Mutations in a nanobody against a bacterial response regulator receiver protein

The target is a bacterial response regulator receiver protein: MEKKSILIIDDDPLTCTVIKNHLRNSMYTSTCLRKGTTASELLFRTPDDFSLIFLDRVLPDIDSSALLKSLKTHPTLRAIPVIMITANAEKSEKINAFQNGIYDLLMKPLDKKLLLLVIKRALEDSRNLVLC

The starting nanobody, numbered sequentially like the target: QVQLQESGGGLVQAGGSLRLSCAASGTTASFYLMGWYRQAPGKQREWVAGIFSTGTIAYADFVKGRFTISRDNAKNTVFLQMNSLKPEDTAVYYCNRLDLNTGRPNEPWGKGTQVTVSS

All structures and effects on binding are computed rather than measured, and may be mistaken.

The first mutant, Thr54Ile + Tyr59His + Leu98Arg, is predicted to be advantageous relative to the starting nanobody. In CDR2, Ile54 gives up threonine's side-chain hydrogen bond to target Asp104 but keeps the backbone bond, and its nonpolar side chain suits target Leu114 and Val118. In CDR3, Leu98 only rests against target Phe98, whereas arginine also bonds to the backbone of target Phe98 and Gln99. Binder position 59 stays peripheral. Either Ile54 or Arg98 could explain the gain, and all three mutations are carried forward.

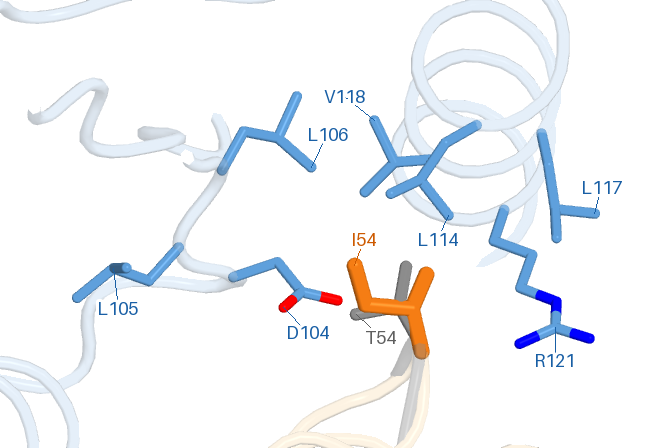
Thr54Ile near target Asp104, Leu114 and Val118, with the old side chain gray, the new one orange and target residues blue. Throughout, dashed lines are the polar contacts of just the one model drawn; the description keeps to bonds found in a majority of the models.

Leu33Phe + Phe52Tyr + Gly103Ala is predicted to be severely damaging compared with the best design so far, and is dropped. Binder Leu33 and Phe52 both lie against target Phe98 beforehand, so an added ring or hydroxyl may crowd that surface. The mutant cannot be placed reliably, which leaves the cause uncertain.

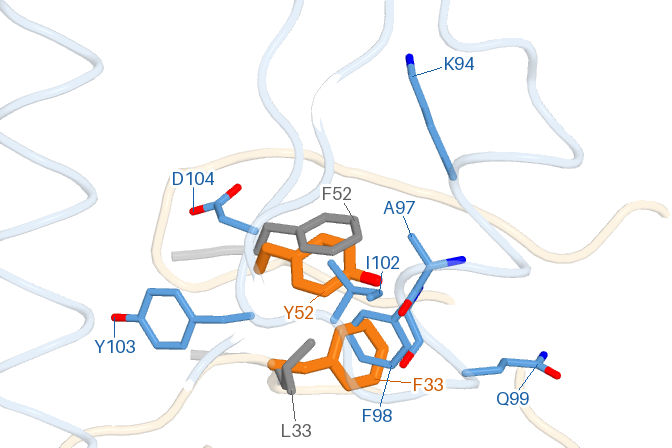
Phe52Tyr and Leu33Phe, laid onto the earlier pose, near target Phe98, Ile102 and Asp104.

For Leu33Met + Gly50Tyr + Ser53Pro, the predicted effect is strongly damaging, and the mutant is set aside. No dependable binding mode emerges. Binder Ser53 had hydrogen-bonded to target Tyr103 and, through its backbone, to Asp104 and Arg121. Proline lacks both a hydroxyl and an amide hydrogen and could disrupt this network, while tyrosine may not fit where binder Gly50 grazes target Phe98.

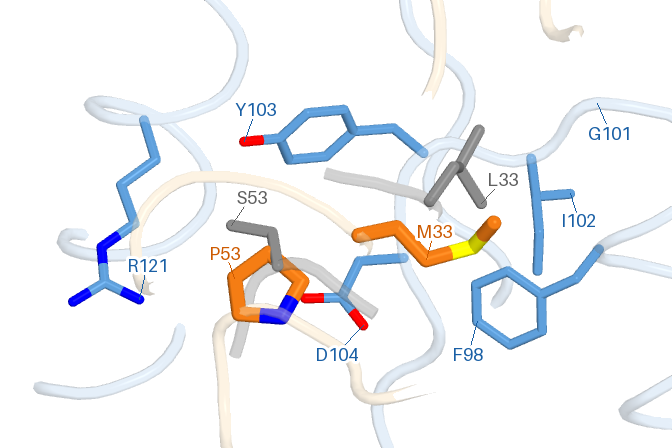
Ser53Pro and Leu33Met with target Phe98, Tyr103, Asp104 and Arg121.

Ser30Ala + Leu100Ala + Asn106Gly is predicted to be advantageous and becomes the best design so far. Binder position 30 loses its hydrogen bond to target Asp125. Ala100 stays against target Tyr103 but gives up leucine's contacts with target Lys72, Ser126 and Leu129, and binder position 106 remains outside the interface. These losses do not explain the gain. It may come from adjustments nearby, since binder Tyr32 now meets target Arg121 and hydrogen-bonds to Glu124.

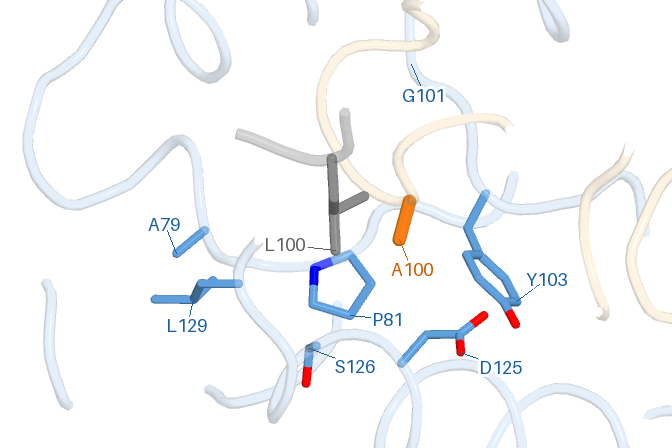
Leu100Ala among target Tyr103, Ser126 and Leu129.

The mutant Phe52Leu + Ser53Leu + Arg98Met is predicted to be highly damaging and is not kept. Its position on the target is unresolved. It removes the ring that covers target Ala97, Phe98 and Tyr103 through Leu105, the hydroxyl that bonds to target Asp104, and the guanidinium group now bonding to the backbone of target Phe98 and Ile102. The replacements supply none of these groups.

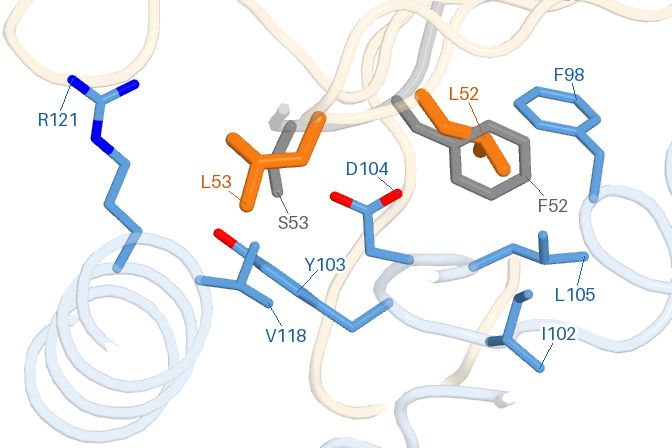
Phe52Leu and Ser53Leu beside target Phe98, Tyr103, Asp104 and Arg121.

With Ile51Asn + Ile54Leu + Gly103Asp, a large damaging effect is predicted, so the best design so far stands. The nanobody shifts: Leu54 meets target Leu106, Met107 and Leu114, losing isoleucine's contacts with Asp104, Leu117 and Val118. Leucine's different branching may fit this patch poorly. Binder Asn51 and Asp103 make no lasting target contact, but could also disturb their loops.

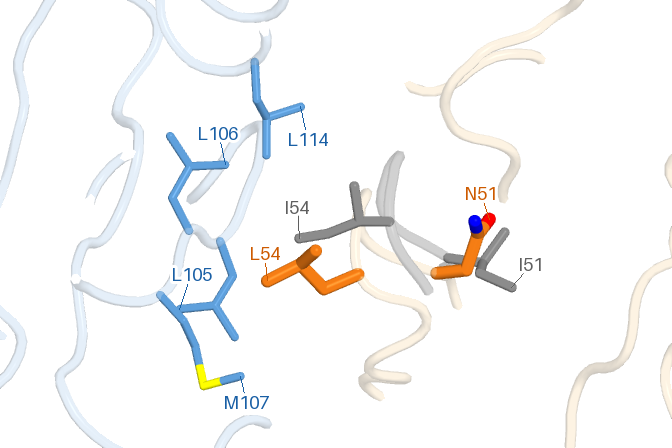
Ile54Leu and Ile51Asn, with the old binder laid onto the new pose, near target Leu106, Met107 and Leu114.

Phe52Tyr + Arg98Ile is predicted to be damaging and is discarded. Of the broad target surface that phenylalanine covers, Tyr52 retains only Phe98, suggesting that the hydroxyl is hard to accommodate. Binder Ile98, short and nonpolar, loses arginine's hydrogen bonds and no longer engages the target.

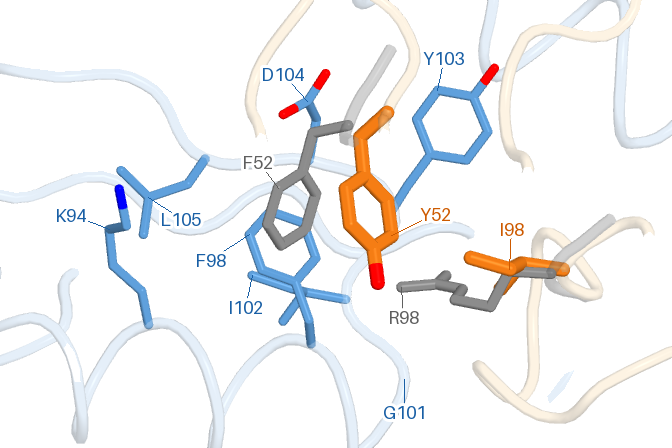
Phe52Tyr and Arg98Ile around target Phe98, Ile102 and Tyr103.

The pair Ile57Thr + Asp99Glu is predicted to be advantageous, and both mutations are retained. Binder position 57 only brushes target Lys94 before and after, and position 99 has no persistent target contact. Binder Ala100 gains contact with target Asp125, while Asn101 loses its packing against target Ala79. These small changes do not account for the improvement.

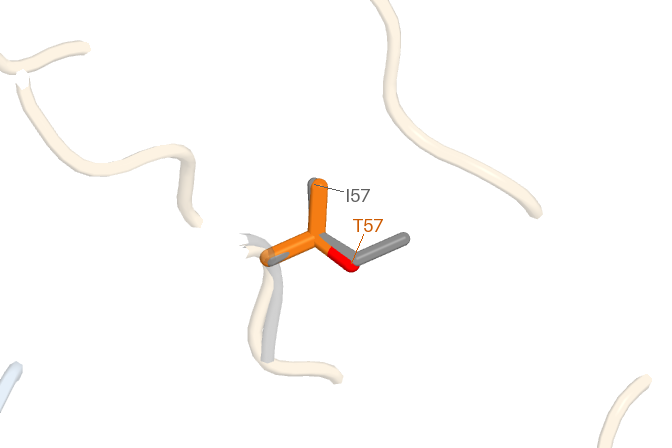
Ile57Thr, with no target residue close enough to be drawn.

Restoring starting residues through Ile54Thr + Arg98Leu + Ala100Leu is predicted to be strongly damaging, and the reversions are rejected. Binder Thr54 regains its side-chain bond to target Asp104 but loses target Leu117 and Val118. Leu98 still touches target Phe98 without bonding to its backbone, and binder Asn101 loses its hydrogen bonds to target Lys72 and Ala79. The wider reach of binder Leu100 apparently does not compensate.

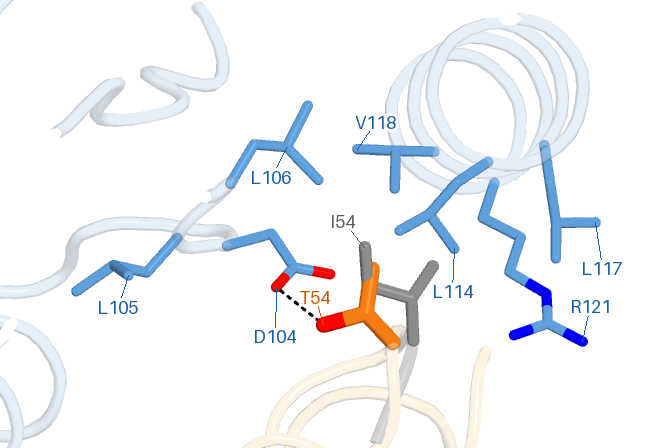
Ile54Thr facing target Asp104, Leu114, Leu117 and Val118.

In CDR1, Thr27Pro + Ala30Thr + Tyr32Asn is predicted to be tolerated, with essentially no change, and is not adopted. Binder Asn32 stays beside target Arg121 and trades tyrosine's hydrogen bond to Glu124 for bonds to target Tyr103 and Asp125. Binder positions 27 and 30 have little or no target contact. This edge of the interface seems to accept alternative polar arrangements.

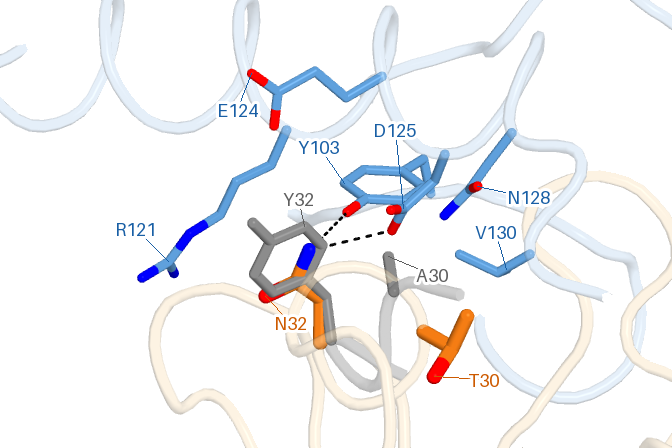
Tyr32Asn and Ala30Thr near target Tyr103, Arg121, Glu124 and Asp125.

Leu33Lys + Arg98Met is predicted to be very damaging and goes no further. Binder Lys33 leaves target Tyr103 for Phe98 and bonds to the backbone of target Ile102. Met98 lies against target Phe98 but cannot donate arginine's hydrogen bonds. A positive charge supplied from CDR1 thus appears not to replace Arg98, although losing Leu33 may carry its own cost.

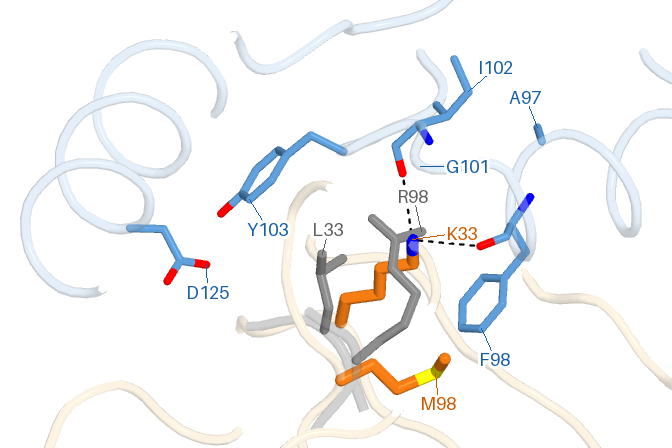
Arg98Met and Leu33Lys with target Phe98, Ile102 and Tyr103.

For Arg98Leu + Ala100Leu, the prediction is again severely damaging, leaving the best design so far unchanged. Binder Leu98 hardly reaches target Phe98, and Leu100 exchanges target Tyr103 and Asp125 for Pro81, Ser126 and Leu129. Binder Asn101 again loses its hydrogen bonds. Because Ile54 is retained here, these CDR3 reversions together suffice for a large predicted loss.

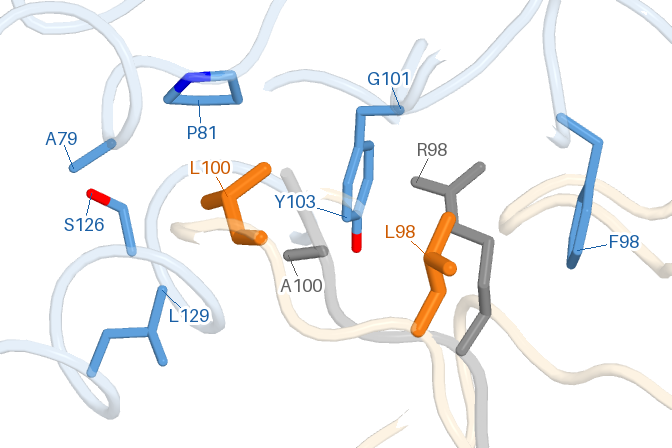
Ala100Leu and Arg98Leu among target Pro81, Phe98, Tyr103 and Leu129.

Ile54Asp + Arg98Ile + Asn101Thr is predicted to be highly damaging and is left behind. No trustworthy complex is obtained. In the earlier pose, binder Asp54 would put a negative charge beside target Asp104 and the nonpolar Leu114, Leu117 and Val118, probably compounding the loss of arginine's bonds.

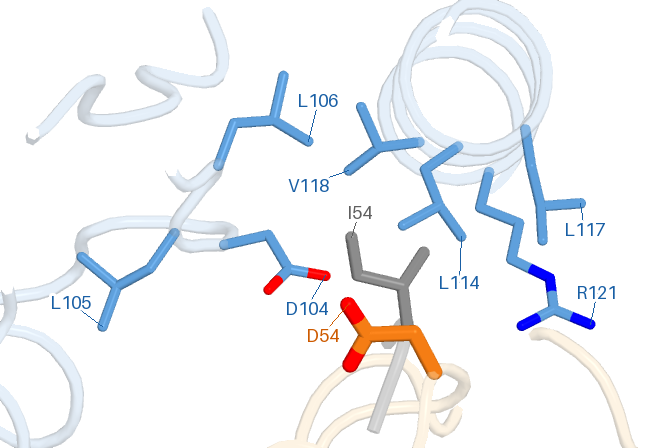
Ile54Asp, laid onto the earlier pose, beside target Asp104, Leu114 and Val118.

Combining Leu33Met + Arg98Trp + Ala100Glu is predicted to be very damaging, and none is kept. The new contacts cannot be assigned. Tryptophan may be too bulky to follow arginine's path to the target backbone, and binder Glu100 could be repelled by target Asp125.

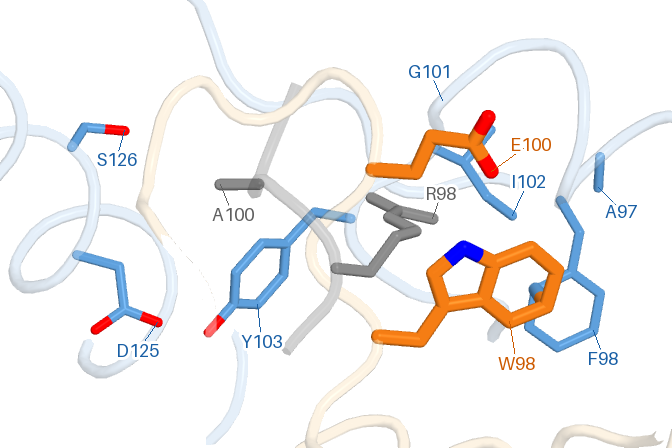
Arg98Trp and Ala100Glu near target Phe98, Tyr103 and Asp125.

Tyr32Trp + Met34Trp + Gly50Met is predicted to be severely damaging and is also dropped. Its binding geometry is uncertain. Binder Met34 and Gly50 only skim target Phe98, and larger residues there may crowd that ring or the nanobody's own fold. Trp32 also lacks tyrosine's hydroxyl for bonding to target Glu124.

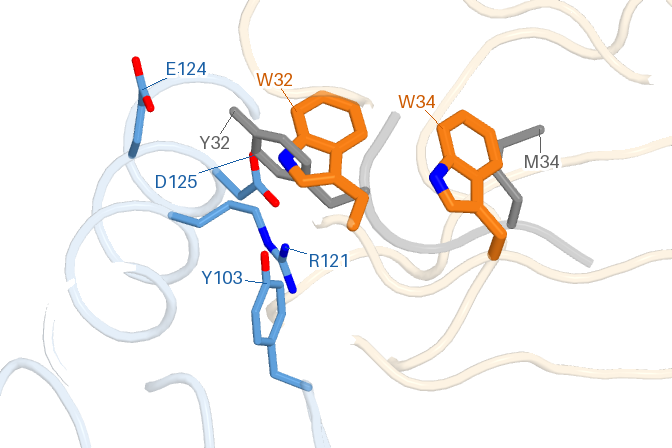
Tyr32Trp and Met34Trp with target Tyr103, Arg121 and Glu124.

The best design overall carries Ser30Ala + Thr54Ile + Ile57Thr + Tyr59His + Leu98Arg + Asp99Glu + Leu100Ala + Asn106Gly. It is predicted to be far better than the starting nanobody, and its interface is modelled with confidence.

Its sequence is: QVQLQESGGGLVQAGGSLRLSCAASGTTAAFYLMGWYRQAPGKQREWVAGIFSIGTTAHADFVKGRFTISRDNAKNTVFLQMNSLKPEDTAVYYCNRREANTGRPGEPWGKGTQVTVSS

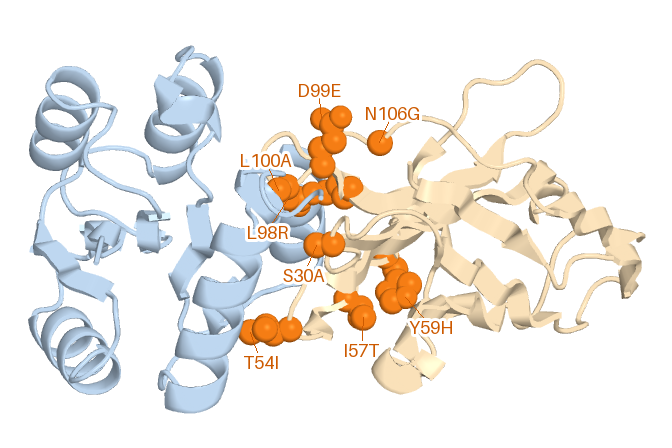
The whole final complex, with the target pale blue, the binder pale orange and side chains that differ from the start as orange spheres.

Against this target, the predictions favor a binder that covers the surface around target Phe98 and Tyr103 while hydrogen-bonding to the nearby backbone and Asp104. In CDR2, this means a plain aromatic ring at Phe52, a small polar Ser53, and a branched nonpolar Ile54 against target Leu114, Leu117 and Val118. In CDR3, it means a long hydrogen-bond donor at Arg98, a small Ala100, and Asn101 bonding to target Lys72 and Ala79. Binder Leu33 adds nonpolar contact with target Tyr103, while position 32 accepts tyrosine or asparagine. Binder Trp47, Thr56, Ala58 and Asp61, never varied, engage the target helix from Lys91 to Gln99.

The predictions disfavor replacing binder Arg98, Phe52 or Ser53, adding bulk at positions 33, 34 or 50, and placing acidic residues at 54 or 100, next to target aspartates. Because every mutant combines several mutations, each preference for a single position remains an inference.